# Reading the interface between an antibody Fv and a redoxin domain

The starting design is an antibody Fv whose heavy chain (HC) and light chain (LC) both rest on a redoxin domain-containing protein from Bacillales. All structures and binding outcomes here are computed predictions, and none has been measured in an experiment.

Target sequence: MKLKETMPEFKGATGWLNRKVRKDDLTNITIVHFWSVSCSLCKELLPKLYTIAKNYEIDLVAVHMPRQPDDEALATVKEAVRQFDIREAVFLDHNKYLTDIYNPRFVPAYYIFDKQQQLRHMQVAGSMRLIENKIQYLLRESK

Starting design: VH: QVQLVQSGAEVKKPGASVKVSCKAFGYTFTDSVIHWVRQAPGQGLEWVGWIFPLFGITNYAQKFQGRVTMTRDTSISTAYMELSRLRSDDTAVYYCARDNLQFASLDIWGQGTMVTVSS VL: DIQMTQSPSSVSASVGDRVTIACRASESVYWLLNWYQQRPGKAPQLLIYAASNLQSGVPSRFSGSGSGTDFTLTINSLQPEDFATYYCQQDYSEELTFGGGTKLEIK

This is the structural model for those sequences.
């Protein structure tokens, strides 16, 4: 994806965990984040992401992107969701529908959309301070 | 063409300050982080810090806390690094480099600015 | 502060040789490890990012491997233009750190 592109529809999921969402349900600044069951760095960074999401009342959508065949096992993904304490809607992208649109190079990857659902920030791993600063900027801009 | 162009060489005395500039071309300056990295003659690379131009948020290496200030002017796509209370061991080439946030790497480097501190 | 240790500090090799350079982090940096090449009198250039991915325009004789704390850079058929100093760098922590460098000299 490129900056200023509109958030894609949540089509083509091979399934959903925790809850299902539609694009129209997302009224706040939204982070769509890509992760894999085999990604230990994704697990390490999740608590920092949740602190930001709680402090700024933003919407989250987790996209599970398999990196190897074993990542596609539903039982394995469900266990990882429990172990990683993932509470938001989880889009299972085992057919690569969103993966082909977003084209994340590595996981974890973060895509921040403004309240008009335009892409304003893209980042792989890296500083959560940068994500927080972008959210603060977007909140001030939308007033 | 994506490029970082730095200001020219500086000669300073101990106790003075130096301010090095880094002008960005070919990309949106406020979308990326700028790092500063120095290299003393015959030595390795040493990270000084970064600035996020959108808000001017900075992160400095502990070694430089209190002596370095990083700023920017977004109207001319230029980042600055100022180092104060110069010592002879601050003699180095100072580089700016763009952080490619999608690949977590320093993908574009300036040509370097030689700063010589001598009495 | 994550310490990056490169070995060897220098190596002499002939054109056509295979050269391997090691980089060790004092704690896990996952895959957040980059390699840079610096030719004499020039700025560093990104060679490999995310441990094993070649930057655009980098010859395929270069490769990177490793994860966590132990990483390697390999040059499979050394060419005269590969005379340079090589640096690893971690991007996991808020304070980026570089290895001490490995100077590659052609015999």
């Amino acid at each position: 994806m490129k900056l200023k592109e509109t958030m894609p529809e949540f089509k083509g999921a091979t399934g959903w965990l925790n809850r299902k969402v539609r694009k129209d349900d997302l009224t706040n600044i939204t982070i769509v984040h890509f992760w894999s069951v085999s990604c230990s760095l994704c697990k390490e960074l999740l608590p920092k992401l949740y602190t930001i999401a709680k402090n700024y009342e933003i919407d989250l959508v987790a996209v599970h992107m398999p990196r190897q065949p074993d990542d596609e096992a539903l039982a394995t993904v469900k266990e990882a969701v429990r172990q990683f304490d993932i509470r938001e809607a989880v889009f299972l992208d085992h057919n690569k529908y969103l993966t082909d649109i977003y084209n994340p190079r590595f996981v974890p990857a973060y895509y921040i959309f403004d309240k008009q659902q335009q892409l304003r920030h893209m980042q792989v791993a890296g500083s959560m301070r940068l994500i927080e600063n972008k959210i603060q900027y977007l909140l001030r801009e939308s007033k | 063409q994506v490029q970082l162009v730095q200001s020219g060489a500086e000669v300073k005395k101990p106790g003075a300050s130096v301010k090095v500039s880094c002008k960005a071309f070919g990309y949106t300056f406020t979308d990326s982080v700028i790092h500063w990295v120095r290299q003393a003659p015959g030595q390795g690379l040493e990270w000084v810090g970064w600035i996020f131009p959108l808000f001017g948020i900075t992160n400095y290496a502990q070694k430089f806390q209190g002596r370095v200030t990083m700023t920017r002017d977004t109207s001319i796509s230029t980042a600055y690094m100022e180092l104060s209370r110069l010592r002879s061991d601050d003699t180095a080439v100072y580089y700016c480099a763009r952080d490619n946030l999608q690949f977590a790497s320093l993908d574009i480097w300036g040509q370097g600015t030689m700063v010589t501190v001598s009495s | 502060d994550i310490q990056m240790t490169q070995s060897p500090s220098s190596v002499s090799a002939s054109v056509g040789d295979r050269v391997t350079i090691a980089c060790r982090a004092s704690e896990s940096v996952y895959w957040l490890l980059n390699w840079y090449q610096q030719r004499p009198g020039k700025a560093p250039q990104l060679l490999i990012y995310a441990a094993s991915n070649l930057q655009s325009g980098v010859p395929s004789r270069f490769s990177g491997s490793g994860s966590g704390t132990d990483f390697t850079l390999t040059i499979n058929s050394l060419q005269p233009e590969d005379f340079a100093t090589y640096y690893c760098q971690q991007d996991y922590s808020e304070e980026l750190t570089f290895g001490g460098g490995t100077k590659l000299e052609i015999k």

Residues are numbered sequentially along each chain, not by an antibody scheme. Binder residues carry HC or LC, and all others belong to the target.

HC's CDR-H2 loop lies along the target helix bearing Arg129, Leu130, Asn133, Lys134 and Tyr137. CDR-H3 meets a strand, where HC Leu101 pairs backbone to backbone with Val124. LC covers Leu41 and Phe106 and reaches the loop at Ser127.

## CDR-H2 and the LC contacts around Leu41

Round 1. What happens when HC Phe55 changes to Asn and HC Ile57 to Ala, both in CDR-H2?

Prediction: The pair is predicted to boost binding and becomes the running best. HC Phe55 lies against Asn133, Tyr137 and Arg140, whereas Asn only grazes Asn133. HC Ile57 brushes Arg129 and Asn133, and Ala keeps just the latter contact. Elsewhere, LC Glu94 settles against Ser127. The thinner CDR-H2 contacts do not explain the gain, though this largely polar stretch of helix may be a poor partner for bulky hydrophobic groups.

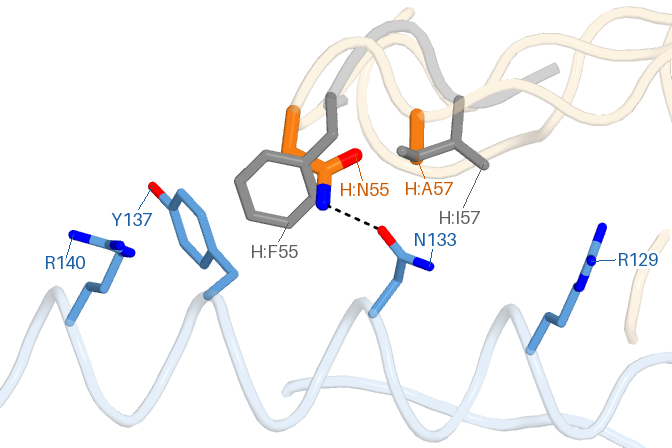
HC Phe55 to Asn and HC Ile57 to Ala beside Arg129, Asn133, Tyr137 and Arg140, with old side chains gray, new ones orange and target residues blue. The close-ups each come from a single predicted structure, whose polar contacts are dashed; only those that persist from model to model count as bonds in the text.

Round 2. How does the design respond to LC Tyr30 to Asn, in CDR-L1?

Prediction: This mutation is predicted to be damaging, so the running best stands. The Tyr ring spreads over Ser40, Leu41 and Glu44. Asn hydrogen-bonds to Ser40 and still meets Leu41, but leaves Glu44. An exposed hydrogen bond competes with water and probably cannot repay the loss of the ring's broad surface.

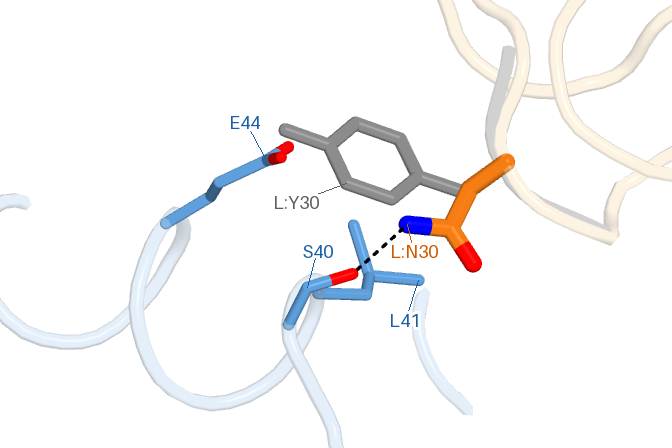
LC Tyr30 to Asn, with Ser40, Leu41 and Glu44.

Round 3. What follows from HC Asn59 to Tyr in CDR-H2, together with LC Tyr92 to Phe in CDR-L3?

Prediction: The pair is predicted to be tolerated, with no clear gain, and is not kept. HC Tyr59 leans on Arg129 where Asn offers a hydrogen bond. LC Phe92 touches Leu41 and Glu44 but lacks the hydroxyl that bonds to Glu44, which now pairs with LC Tyr30. These exchanges may roughly cancel.

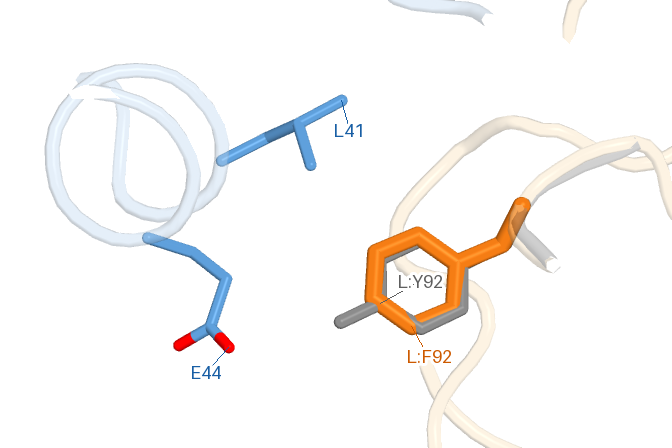
LC Tyr92 to Phe, next to Leu41 and Glu44.

Round 4. What does HC Asn55 to Asp do?

Prediction: Predicted binding is essentially unchanged, and Asn stays. A faint contact with Asn133 gives way to packing against Tyr137. Asp is about the size of Asn and forms no salt bridge, which may be why its charge matters little.

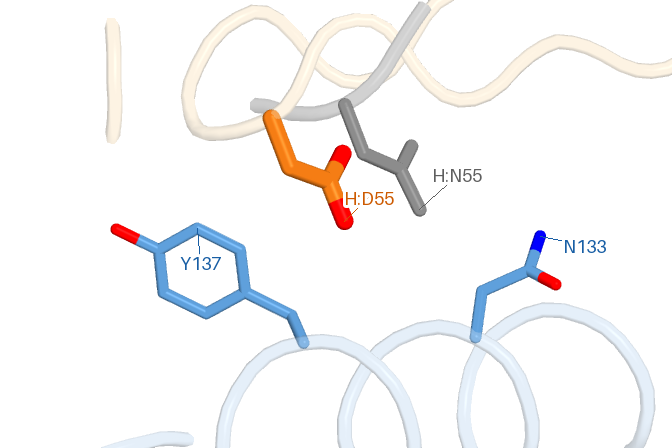
HC Asn55 to Asp, near Asn133 and Tyr137.

## The HC loops and neighboring CDR-L1

Round 5. What is the effect of HC Gln102 to Gly, in CDR-H3, combined with LC Tyr30 to Phe?

Prediction: Together they are predicted to diminish binding, and both are dropped. HC Gln102 rests on Met122, while Gly only skims Phe106 and Val124. LC Phe30 keeps the ring's contacts with Ser40, Leu41 and Glu44, and the backbone of HC Thr58 gains a hydrogen bond to Arg129. Losing Met122 or loosening CDR-H3 is a plausible cause, but neither mutation is tested alone.

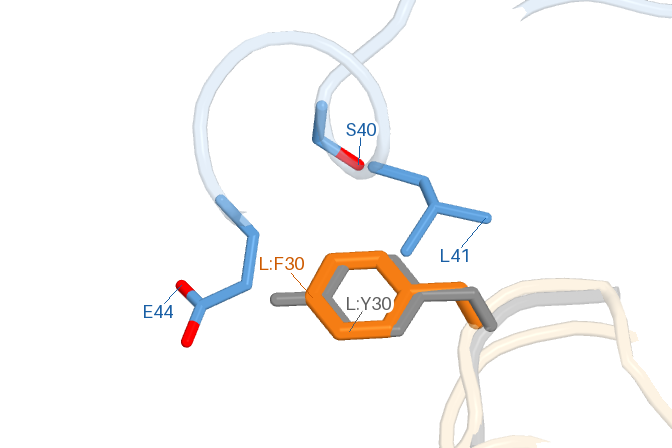
LC Tyr30 to Phe, with Ser40, Leu41 and Glu44.

Round 6. How does HC Asp31 to Phe, in CDR-H1, fare?

Prediction: It is predicted to be damaging, and the running best retains Asp. Either side chain lies against Leu3, and the variant even adds the HC Thr58 backbone bond to Arg129, so the contacts leave the loss unexplained. Perhaps much of the hydrophobic ring remains exposed to water.

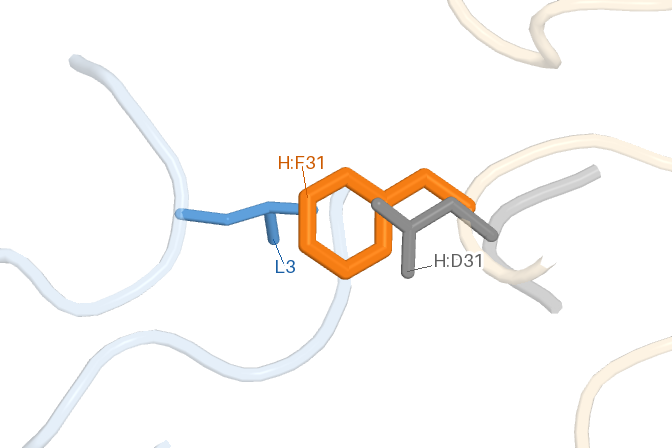
HC Asp31 to Phe, beside Leu3.

Round 7. What comes of HC Leu54 to Glu, in CDR-H2?

Prediction: The mutation is predicted to be advantageous and joins the running best. Leu offers only nonpolar contact to Lys134 and Tyr137. Glu still lies against Tyr137 and forms a salt bridge with Lys134. HC Phe52 also reaches His121, and LC Tyr30 hydrogen-bonds to Glu44. The likely benefit is that Glu answers the lysine's positive charge while preserving packing on the tyrosine.

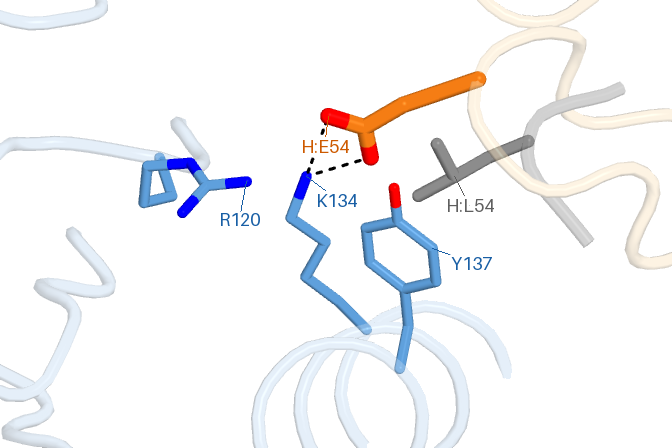
HC Leu54 to Glu, among Arg120, Lys134 and Tyr137.

Round 8. What happens with HC Phe52 to Asp in CDR-H2 and HC Phe103 to Ile in CDR-H3?

Prediction: This pair is predicted to boost binding, and both are carried forward. HC Asp52 gives up the ring's contact with His121, stays against Leu130 and makes its own salt bridge to Lys134. HC Ile103 keeps the contact with Arg105 and adds Phe106.

Nearby, HC Trp50 meets Arg129, HC Leu101 meets Gln123 and LC Tyr49 hydrogen-bonds to Arg105, while HC Asn59 loses its hydrogen bond to Arg129. Charge pairing and a closer hydrophobic fit may both help, but their shares cannot be separated.

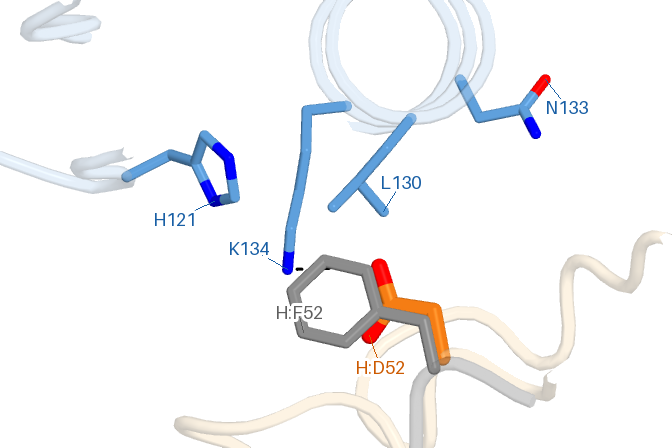
HC Phe52 to Asp, with His121, Leu130, Asn133 and Lys134.

## The LC loops and the helix around Leu130

Round 9. How does the design take HC Ala57 to His along with LC Glu94 to Phe, in CDR-L3?

Prediction: The combination is predicted to diminish binding and is set aside. HC His57 touches Asn133 just as Ala does. LC Glu94 hydrogen-bonds to Ser127 and to the backbone of Met128 and Arg129, whereas Phe merely rests on Ser127 and Leu130. Arg129 also parts from HC Trp50, HC Thr58 and HC Asn59. A carboxylate suits the free backbone NH groups at the start of a helix, so its removal is a likely, though unisolated, cause.

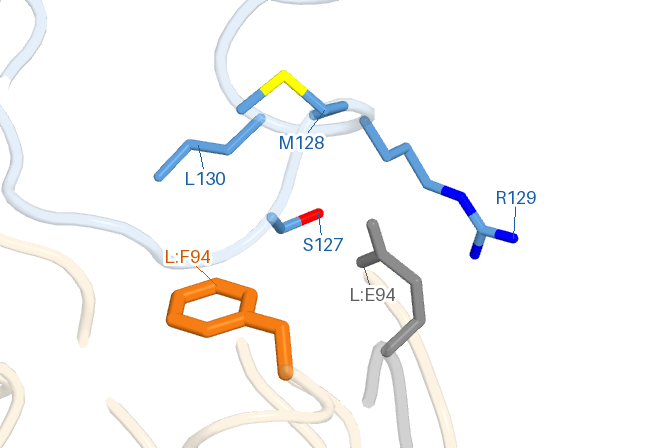
LC Glu94 to Phe, beside Ser127, Met128, Arg129 and Leu130.

Round 10. What does LC Tyr92 to Glu do?

Prediction: It is predicted to be tolerated, leaving the running best as it is. Tyr lies against Leu41 and Glu44 and hydrogen-bonds to the latter. Glu makes no lasting target contact, and the bond from LC Tyr30 to Glu44 also disappears. These contacts apparently contribute little, consistent with the tolerance of Phe in round 3.

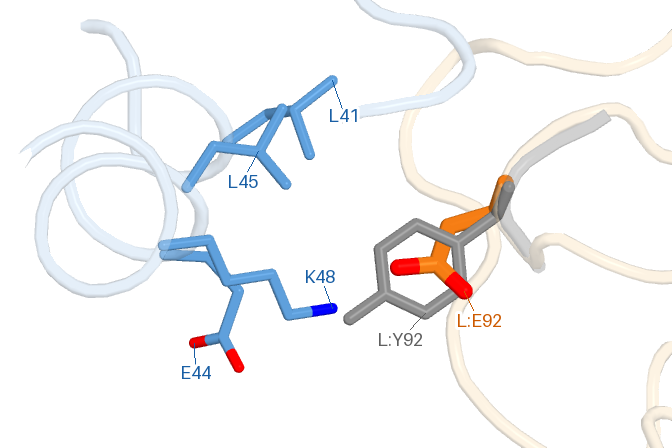
LC Tyr92 to Glu, with Leu41, Glu44, Leu45 and Lys48.

Round 11. What is the effect of LC Trp31 to Met, in CDR-L1?

Prediction: Binding is expected to stay about level, and Trp remains. Met holds on to Leu41 and Phe106 but lets go of Val124 and Ala125. Phe106 gains LC Leu32 as a neighbor while losing HC Ile103 and LC Asn53. A flexible hydrophobic side chain seems able to cover enough of this patch.

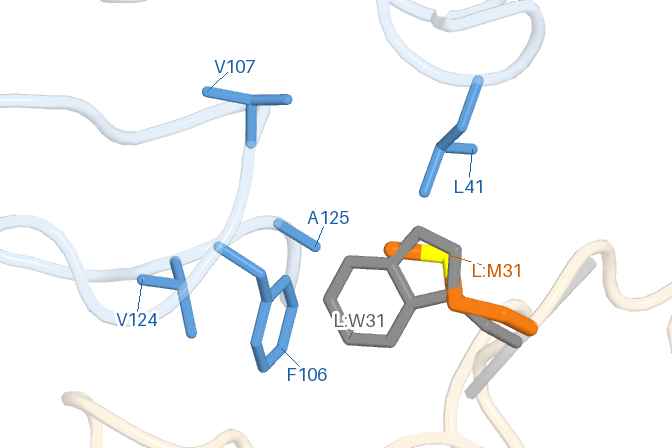
LC Trp31 to Met, among Leu41, Phe106, Val107, Val124 and Ala125.

Round 12. What follows from HC Asn55 to Ser together with LC Tyr30 to Phe?

Prediction: The pair is predicted to be tolerated and does not displace the running best. HC Ser55 sits against Tyr137, as Asn now does. LC Phe30 covers Ser40, Leu41 and Glu44 without the hydrogen bond to Glu44, and HC Trp50 slips off Arg129. Read with round 2, this suggests that the ring of LC Tyr30 matters more than its hydroxyl. It also points toward HC Gly102 as the liability in round 5.

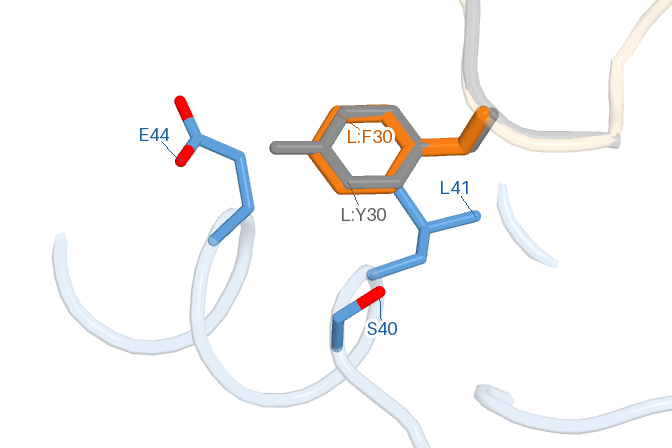
LC Tyr30 to Phe, shown against Ser40, Leu41 and Glu44.

Round 13. How do LC Asp91 to Gly and LC Glu94 to Leu, both in CDR-L3, fare?

Prediction: They are predicted to be damaging as a pair, and neither is kept. LC Asp91 only brushes Gly126, and Gly has no persistent contact. LC Leu94 meets Ser127 and Leu130 but cannot make the glutamate's hydrogen bonds. HC Trp50 and HC Thr58 lose Arg129, and LC Leu32 loses Leu41. The resemblance to round 9 suggests the missing carboxylate, although Gly may also loosen the loop.

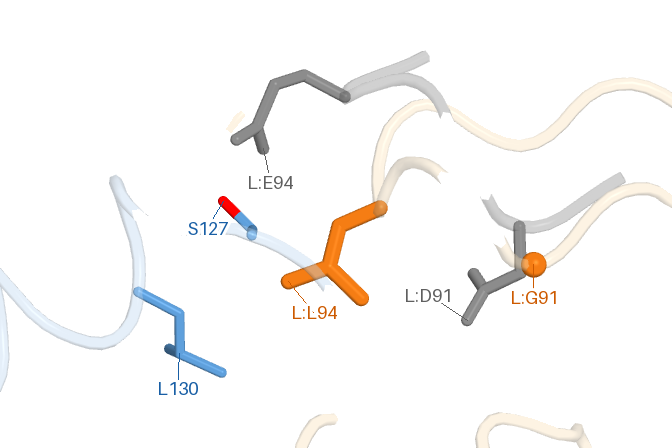
LC Glu94 to Leu and LC Asp91 to Gly near Ser127 and Leu130, with the old binder laid onto the new pose.

Round 14. What comes of HC Val33 to Tyr, in CDR-H1, with LC Glu94 to His?

Prediction: The pair is predicted to diminish binding, so the running best holds. HC Val33 touches only Leu130. Tyr keeps that contact, reaches Lys134 and hydrogen-bonds to Asn133 and the Leu130 backbone. New hydrogen bonds also link HC Asp52 and HC Asn55 to Asn133, and HC Asn59 to Arg129.

However, LC His94 simply leans on Arg129, without the glutamate's bonds at the start of the helix. HC Trp50 loses its packing with Arg129, HC Asp52 with Leu130 and HC Ala57 with Asn133. The new bonds may not make up for the glutamate, or the larger Tyr may crowd CDR-H2.

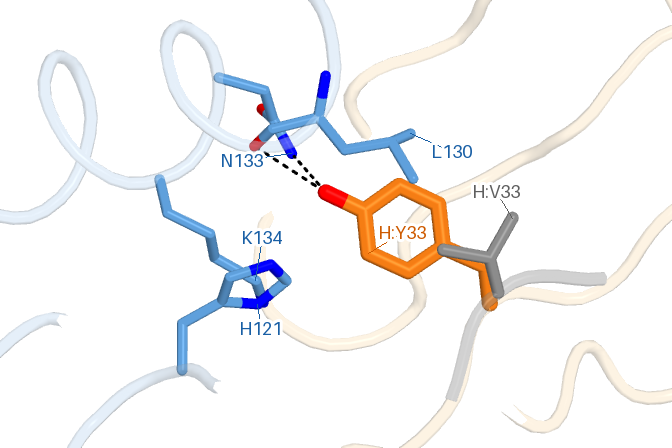
HC Val33 to Tyr, with His121, Leu130, Asn133 and Lys134.

## The whole interface

The overall best is the design from round 8, with a confidently modelled interface and far better predicted binding than the start. It carries HC Phe52 to Asp, HC Leu54 to Glu, HC Phe55 to Asn, HC Ile57 to Ala and HC Phe103 to Ile, with LC unchanged.

Best design: VH: QVQLVQSGAEVKKPGASVKVSCKAFGYTFTDSVIHWVRQAPGQGLEWVGWIDPENGATNYAQKFQGRVTMTRDTSISTAYMELSRLRSDDTAVYYCARDNLQIASLDIWGQGTMVTVSS VL: DIQMTQSPSSVSASVGDRVTIACRASESVYWLLNWYQQRPGKAPQLLIYAASNLQSGVPSRFSGSGSGTDFTLTINSLQPEDFATYYCQQDYSEELTFGGGTKLEIK

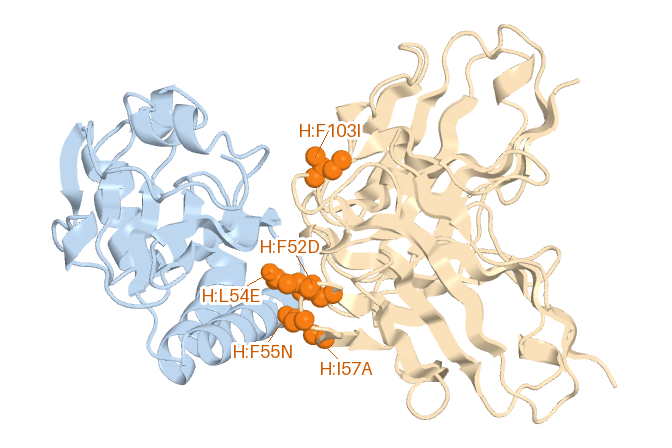
The whole complex, with the target pale blue, the binder pale orange and side chains that differ from the start as orange spheres.

The predictions favor acidic side chains at specific sites along the helix that begins at Met128. HC Asp52 and HC Glu54 pair with Lys134, and HC Glu54 also reaches Arg120. LC Glu94 caps the start of that helix. Every variant replacing it with Phe, Leu or His fares worse, though each carries a second mutation.

Around Leu41 and Phe106, they favor hydrophobic cover: an aromatic ring at LC 30, Trp or Met at LC 31, and Ile at HC 103, which is tested only alongside HC Asp52. The best design also retains the backbone pairing of HC Leu101 with Val124 and the contact of HC Gln102 with Met122. HC 55 accepts small polar residues, and LC 92 is permissive.

The predictions argue against shrinking LC 30 to Asn or placing Phe at HC 31 and, less certainly, against Gly at HC 102 or giving up LC Glu94, even in exchange for extra contacts elsewhere.